# Fitting a helical minibinder to major sperm protein

An exposed beta sheet poses a mixed chemical problem: a binder must cover its nonpolar atoms while leaving its polar groups either paired or open to water. At this site on major sperm protein from Spirurina, methionine and valine lay among small polar residues and acidic side chains. The starting binder was a helical miniprotein of 94 residues. All structures and binding effects described here were computed, and none was measured experimentally.

Target sequence: MTSPRDTTEPVLSIDPDAAHFLITGGKSEHMLVNTGEKRIAVKVRCSDNSLFRVCPVYMFVEAGSCNNLVITRLPGPPKVDKLVFHYVPCTERDLDPKDVFKKRTKPESIKLPMDTIAPDDALQIGAIPMMVKK

Starting binder: DEEYDEIADEILRKFDEKREELEEKYPGAPVEIILEIVERAFNKFVRIALRRLRRSKSKRSAERFRRIFDRILEFLMRRAKEKLEEEEREEEEQ

Predicted complex (target, then binder):
Amino acid sequence: MTSPRDTTEPVLSIDPDAAHFLITGGKSEHMLVNTGEKRIAVKVRCSDNSLFRVCPVYMFVEAGSCNNLVITRLPGPPKVDKLVFHYVPCTERDLDPKDVFKKRTKPESIKLPMDTIAPDDALQIGAIPMMVKK
Amino acid sequence: DEEYDEIADEILRKFDEKREELEEKYPGAPVEIILEIVERAFNKFVRIALRRLRRSKSKRSAERFRRIFDRILEFLMRRAKEKLEEEEREEEEQ
């Protein structure tokens, strides 16, 4: 296979790979999967910390395993935002993911775009987030 | 190679068996929608993992492949069951 090498494909993946919210708020659930051979520590950054709550913000994802992440949006105006997932390889000797990020300054990252549905569009689609209704 | 494809097929059959169990226990329209979302995520990760394992060429990678899918399947089915139980409670309160 002549596809791109491992340097172009991150070991951390997320599904769904986008989040869509009503302006009245709501929750979006995502699975983070580590397809690599090493445990990773993950730190989540958000473009608007006053509008979104992310749980958890720090975590380990074992090699060949996955974790759940929940994003909660408060009511607010329509806007585009994102999460950035920074991740670095680590070992079983690491006990706290926060400490792992103290050692490195250039982790790899992936992004999760987040957008909103206006009230008129929500009436057309039945007022439920698209990831649930579809 | 073909060995990895056979392992993936085995895991996909295991997914179908768990799907049928949930469909019997939680009859209703929401079960199909929730399981389609879970199946799409599962298939996405099957493709990613197969690509990585074929480049690895390690026999240890085949065992790792099986374990990674068992864990992903367990996680996805637990999440699906939780959502199905939430849907039943909401429907009951109407």

On binder helix 2, Phe45 lay against target Ser13, Asp15, Met31 and Val33, while Lys44 and Arg51 paired with target Asp15 and Glu9, respectively. Helix 3 ran from the target's Gly36–Glu37 loop across Met31 to Glu29. Each round made replacements in the best design so far, called the parent, and was judged against it.

## Helix 3 across the sheet

Round 1 combined Ile68His and Leu76Val, with a large predicted loss. Binder Ile68 had rested against target Gly64, and binder Leu76 against target Met31; the variant could not be placed reliably. Making one nonpolar side chain more polar and shortening another may have spoiled the fit. The starting design remained the parent.

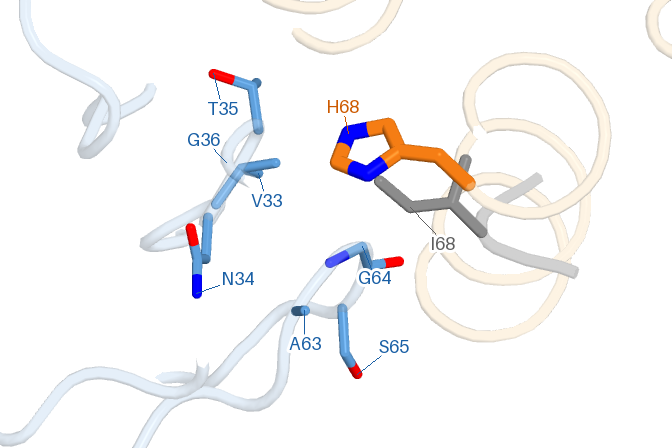
Ile68His near target Val33, Thr35 and Gly64, with the old side chain gray, the new one orange and target residues blue. Here and below, any dashes link polar atoms that lie close in one sampled model; the text goes by what most predictions agree on, which may be fewer bonds.

In round 2, Arg64Phe, Phe75Asn and Glu90Met were predicted to boost binding. Binder Arg64 had hydrogen bonded to the backbone of target Gly36 and Glu37; the phenylalanine instead covered target Thr35, Gly36, Glu37, Ala63 and Gly64. Glycines leave backbone exposed, offering a plausible seat for a flat ring. Binder Asn75 kept its predecessor's contacts with target Met31 and Cys66 and formed a hydrogen bond to target Asn68. Binder position 90 made no lasting contact. All three replacements were kept, their separate contributions unknown.

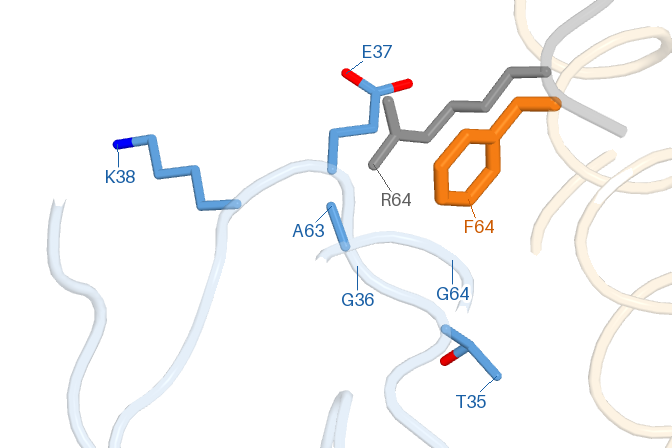
Arg64Phe beside target Thr35, Gly36, Glu37, Ala63 and Gly64.

## The acidic borders

Round 3 introduced Ala41His, Arg51Asn and Arg52Ile, and the modelled interaction became much weaker. Binder Ala41 had grazed target Asp15, Arg51 had paired with target Glu9, and Arg52 had hydrogen bonded to target Thr35 and the backbone of Glu9 and Pro10. No dependable binding arrangement remained. Crowding by histidine and loss of polar contacts were both possible causes, and the set was discarded.

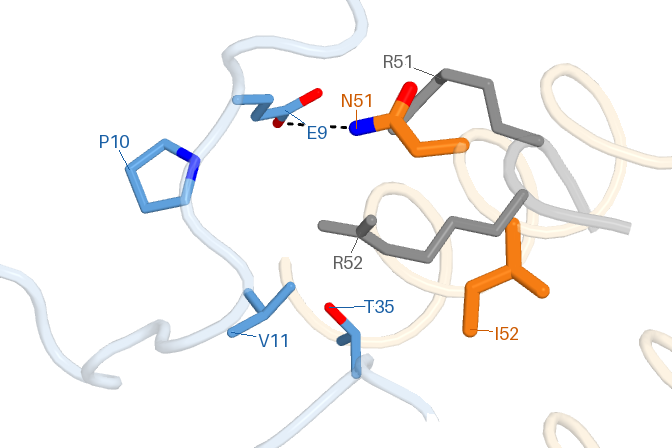
Arg52Ile and Arg51Asn near target Glu9, Pro10, Val11 and Thr35.

Ile68Leu, Arg79Met and Glu82Arg gave a predicted gain in round 4. Binder Leu68 still touched target Thr35 and Gly64 but exchanged Val33 for Ser65. Binder Met79 reached target His30 and Met31 as well as Glu29, which the arginine had touched. Binder position 82, previously unengaged, now formed a salt bridge with target Glu29, suggesting a useful division of labor between packing and charge pairing. The binder also shifted, bringing its Ile33 to target Ile125 and its Lys44 to target Asp17. This variant became the parent.

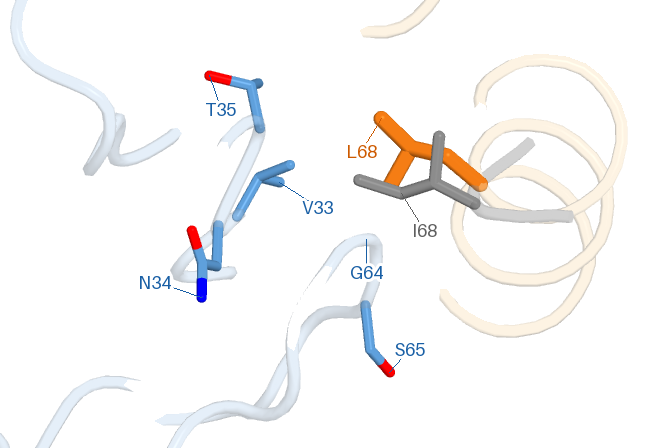
Ile68Leu among target Val33, Thr35, Gly64 and Ser65.

Round 5 tested Lys44Arg alone, which was computed to be unfavorable. Like lysine, arginine bonded to the backbone of target Ile14 and paired with Asp15, but it lacked the bridge to Asp17. The binder moved and lost contacts with target Ile125 and His30. Since the charge was unchanged, the bulkier guanidinium group probably fitted less well. Lysine was retained.

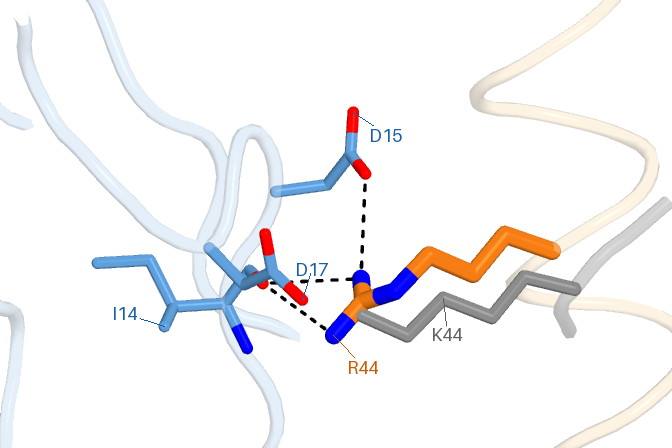
Lys44Arg beside target Ile14, Asp15 and Asp17.

In round 6, Arg51Tyr, Arg55Lys and Arg60Ala left predicted binding about the same. Binder Arg51 and Arg55 had formed salt bridges with target Glu9, and binder Arg60 with target Glu37; none of the new residues held a steady contact. Those bridges may have contributed little, as often happens where water competes for charged groups. The parent was kept.

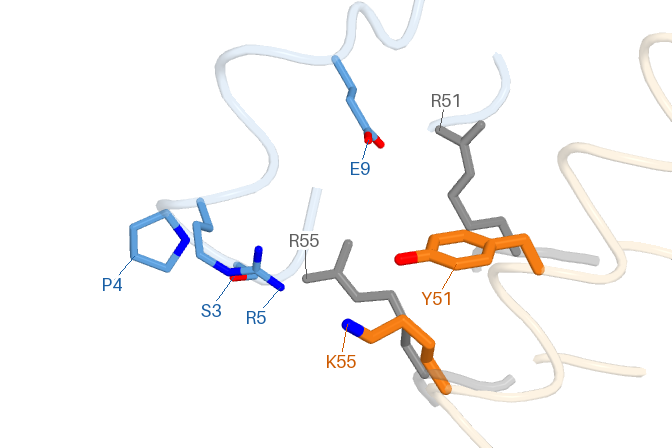
Arg55Lys and Arg51Tyr near target Pro4, Arg5 and Glu9.

## A binder loop and the surface around target Gly64

Pro27Gly, in round 7, was predicted to be harmless but no improvement. Neither residue at this binder loop position engaged the target. Binder Arg55 lost its bridge to target Glu9 and binder Met79 lost contact with target Met31, without evident cost. The replacement was not adopted.

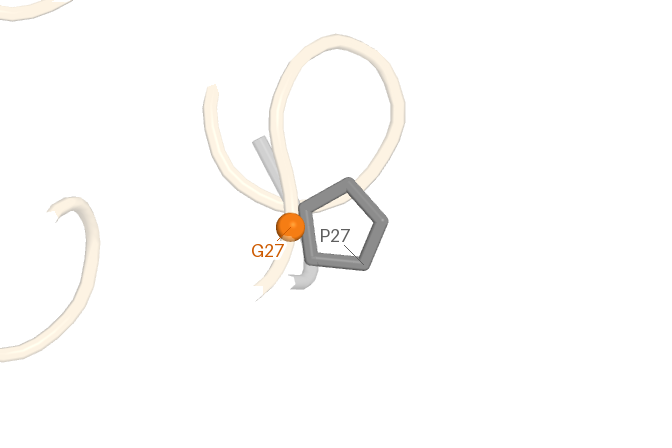
Pro27Gly, with no target residue close enough to be drawn.

Round 8 paired Ser61Met with Arg71Asn, and the modelled interaction grew stronger. Binder Met61 reached target Glu37, where serine had made no steady contact. Binder Asn71 preserved the arginine's hydrogen bond to the backbone of target Gly64 and its contact with Ser65. As the binder shifted, its Arg52 gained a bridge to target Glu9, while some packing elsewhere lapsed. The methionine contact may have helped, as may making the same hydrogen bond with a less flexible side chain. Both replacements were carried forward.

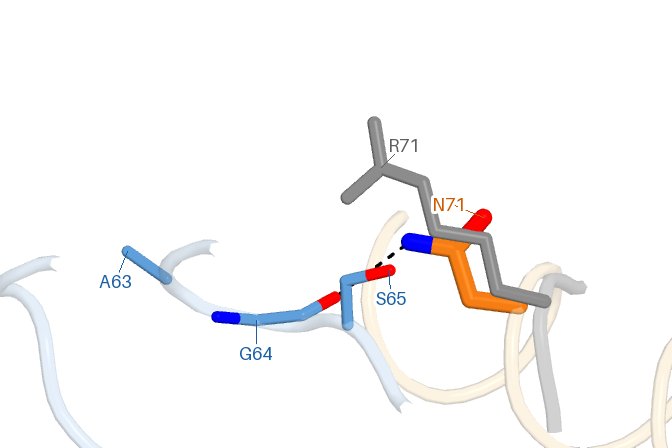
Arg71Asn beside target Ala63, Gly64 and Ser65.

## The central strands and their flanks

Round 9 brought together Lys44Leu, Leu68Tyr and Met79Asn, which were predicted to diminish binding greatly. Binder Leu44 touched target Asp15 but could supply neither lysine's salt bridge nor its bond to the Ile14 backbone. Binder Tyr68 added contact with target Val33, and Asn79 traded packing against target Glu29 and Met31 for a hydrogen bond to Asn68. The binder moved, pulling its Phe45 away from target Ser13, Asp15 and Met31. New bridges from binder Arg40 and Arg47 to target Asp15 apparently could not compensate, and the parent stood.

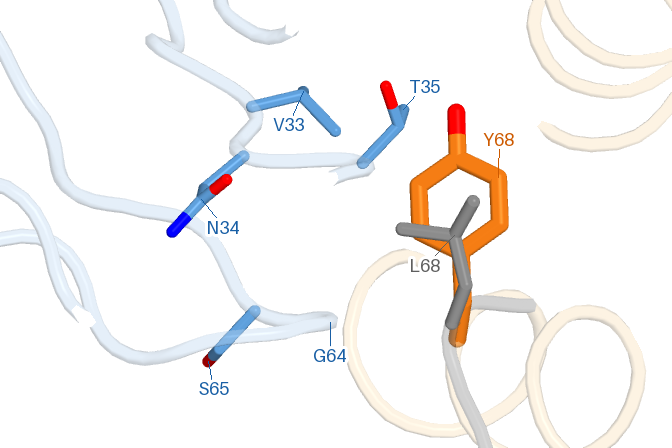
Leu68Tyr near target Val33, Thr35 and Gly64.

Phe45Leu, Phe64Tyr and Leu68Val were computed to be strongly unfavorable in round 10. In the parent, Phe45 had covered the target strands around Met31 and Val33, while Phe64 and Leu68 met target Thr35 and Gly64. The variant had no trustworthy placement and was dropped. The smaller side chains may have left gaps, or the added hydroxyl may have lacked a partner.

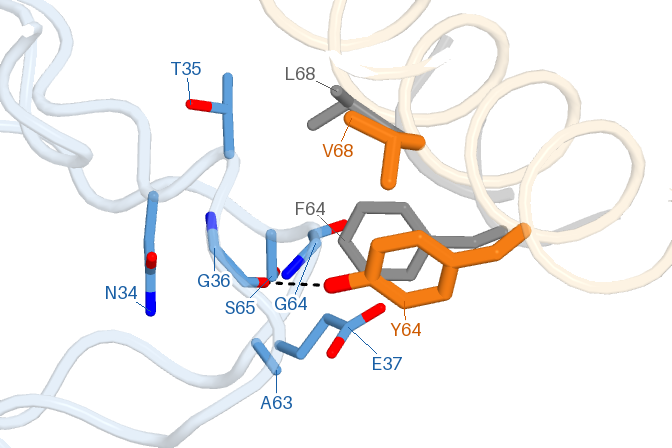
Phe64Tyr and Leu68Val near target Thr35, Gly36, Glu37 and Gly64.

For round 11, Leu68Gln, Asn75His and Met79Phe produced a large predicted loss. The parent's Leu68 had touched target Thr35 and Gly64, its Asn75 had bonded to target Asn68, and its Met79 had covered target Glu29 and Met31. The new complex was too uncertain to assign contacts. Glutamine's polarity or the bulk of the rings could have been responsible, and none was retained.

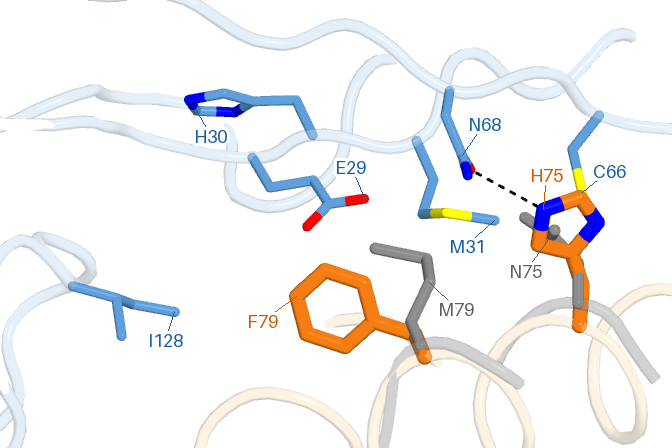
Asn75His and Met79Phe near target Glu29, Met31, Cys66 and Asn68.

Round 12 made Glu2Ser, Arg52Lys and Ile72Val, a combination computed to be neutral. Binder Lys52 only brushed target Glu9 and Thr35, giving up arginine's salt bridge and hydrogen bonds, which suggested that this network was dispensable. Binder Val72 touched target Met31 and Val33 as isoleucine had, and binder position 2 stayed out of contact. The parent was unchanged.

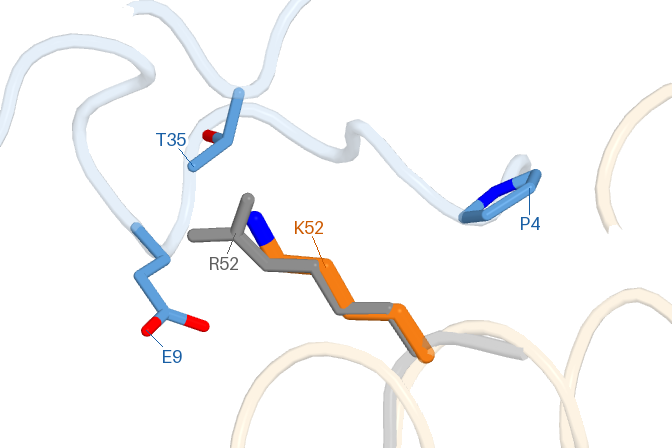
Arg52Lys near target Pro4, Glu9 and Thr35, with the old binder laid onto the new pose.

In round 13, Arg55Asn, Phe64Met and Arg82Ile were predicted to be harmful. Binder Met64 retained target Gly36, Glu37 and Gly64 but missed Thr35 and Ala63, which the ring had reached. Binder Ile82 gave up the salt bridge to target Glu29, while position 55 had no steady contact before or after. Reduced loop coverage or the missing charge pair could explain the loss. The set was rejected.

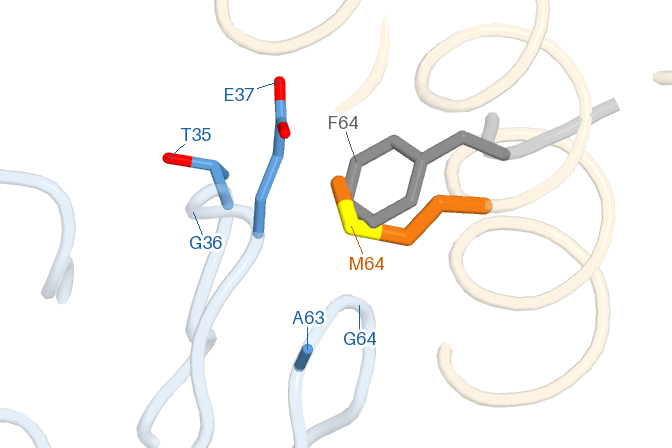
Phe64Met beside target Thr35, Gly36, Glu37, Ala63 and Gly64.

## In and behind the contact face

Round 14 changed only Phe69Leu, which was predicted to be helpful and entered the parent. Neither side chain made steady contact with the target, so the contacts did not explain the gain. An adjustment of packing within the binder was one possibility.

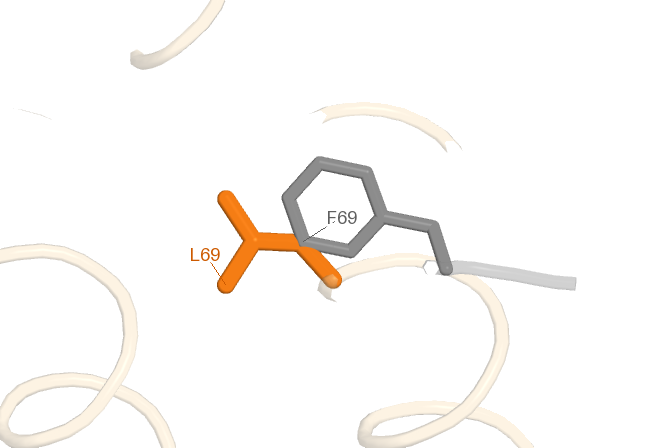
Phe69Leu, with no target residue near enough to be shown.

Phe42Met, Ile72Val and Met77Phe followed in round 15 and were computed to be favorable. Binder positions 42 and 77 remained off the interface, and Val72 kept the contacts with target Met31 and Val33. Elsewhere, binder Leu68 gained target Val33 and binder Met79 gained target Asn68. Because Ile72Val had also appeared in a neutral round, internal repacking by the other two was a plausible but unproven cause. All three were adopted.

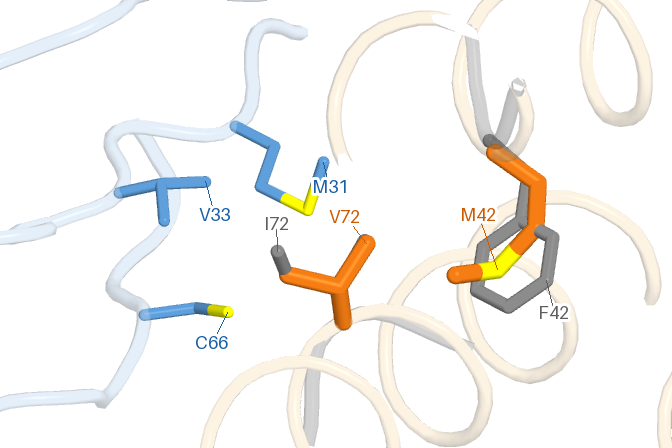
Ile72Val and Phe42Met, shown with target Met31, Val33 and Cys66.

With Lys44Gln, Leu68Gln and Asn75Phe in round 16, the modelled interaction weakened sharply. The replacements removed the charge facing target Asp15, put an amide where leucine had met target Val33, Thr35 and Gly64, and withdrew the hydrogen bonding partner of target Asn68. No reliable complex emerged, and the parent was kept. The starting binder had accommodated Phe75, which cast more suspicion on the glutamines.

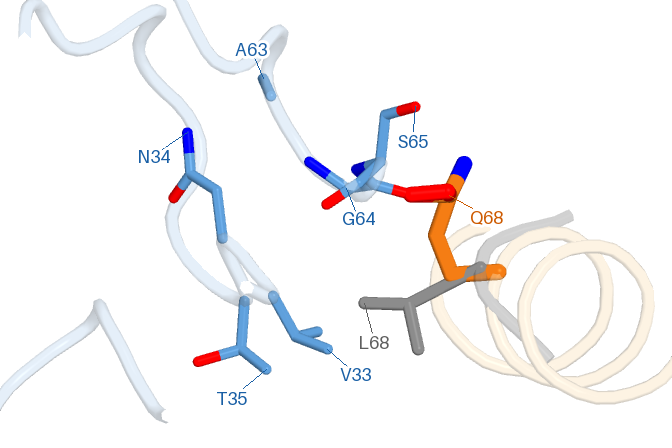
Leu68Gln near target Val33, Thr35 and Gly64.

## The periphery and the target's chain ends

Round 17 tried Glu87Tyr, with essentially no change in predicted binding. The tyrosine reached target Ile125, whereas glutamate had had no steady partner. This outlying contact apparently added little, and the replacement was left out.

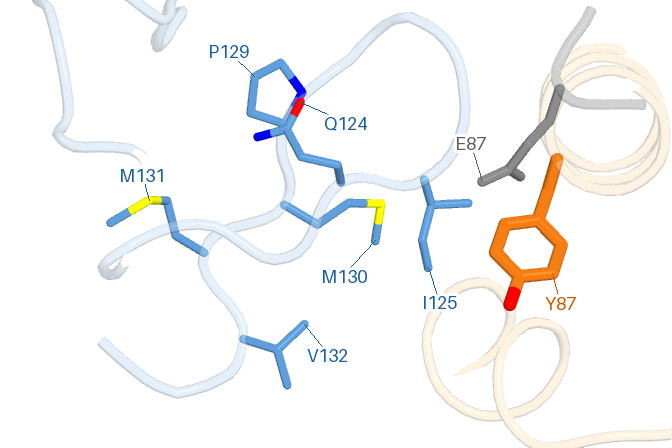
Glu87Tyr near target Gln124, Ile125 and Pro129.

Arg52Leu, Met61Trp and Arg82Lys were predicted to be harmless in round 18, though no better. Binder Leu52 exchanged arginine's polar bonds for contact with target Pro4 and Arg5. Binder Trp61 kept target Glu37, touched Pro4 and bonded to the Thr2 backbone, while binder Lys82 preserved the bridge to target Glu29. These contacts, with a new bridge from binder Arg55 to target Glu9, may have offset those lost. The parent stayed.

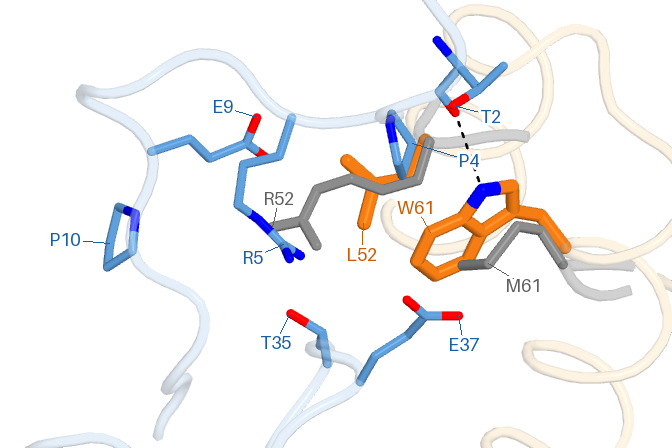
Arg52Leu and Met61Trp near target Thr2, Pro4, Arg5, Glu9 and Glu37.

In round 19, Ile7Leu, Glu17Ala and Glu91Lys were computed to be neutral. None of these binder positions steadily touched the target before or after, and the replacements were not taken up.

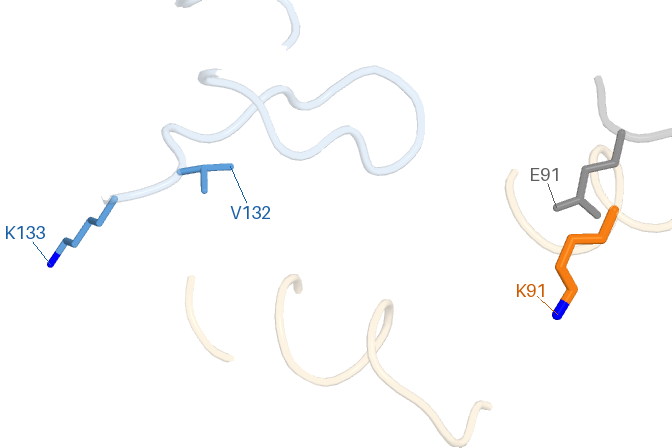
Glu91Lys near target Val132 and Lys133.

## The whole interface

The best design was the parent established in round 15. It carried Phe42Met, Ser61Met, Arg64Phe, Ile68Leu, Phe69Leu, Arg71Asn, Ile72Val, Phe75Asn, Met77Phe, Arg79Met, Glu82Arg and Glu90Met. Its predicted gain over the start was large, and its interface was modelled with confidence.

Final binder: DEEYDEIADEILRKFDEKREELEEKYPGAPVEIILEIVERAMNKFVRIALRRLRRSKSKRMAEFFRRLLDNVLENLFRMAKRKLEEEERMEEEQ

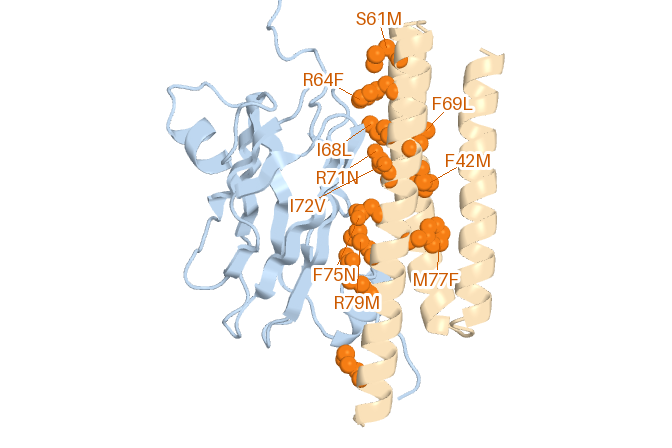
The final complex, with the target pale blue, the binder pale orange and side chains that differ from the start as orange spheres.

The predictions favored a nonpolar center over target Met31 and Val33, supplied by binder Phe45, Leu68, Leu76, Met79 and either valine or isoleucine at 72. They also favored binder Phe64 across the target's glycine-containing turns, with Met61 beside target Glu37. Around this center, the preferred polar groups were binder Lys44 at target Ile14 and Asp15, binder Asn71 at the target Gly64 backbone, binder Asn75 at target Asn68, and arginine or lysine at binder position 82 facing target Glu29. Away from the contact face, leucine was preferred to phenylalanine at binder position 69, while the binder's arginines at 51, 52, 55 and 60 were replaceable in some combinations.

The predictions argued against replacing binder Lys44, even with arginine, and against histidine, glutamine, tyrosine or valine at binder position 68. Sets that enlarged binder Ala41 or replaced Phe45, Phe64 or Met79 also fared poorly. Among these warnings only Lys44Arg was tested alone, so the others remained inferences from combined replacements.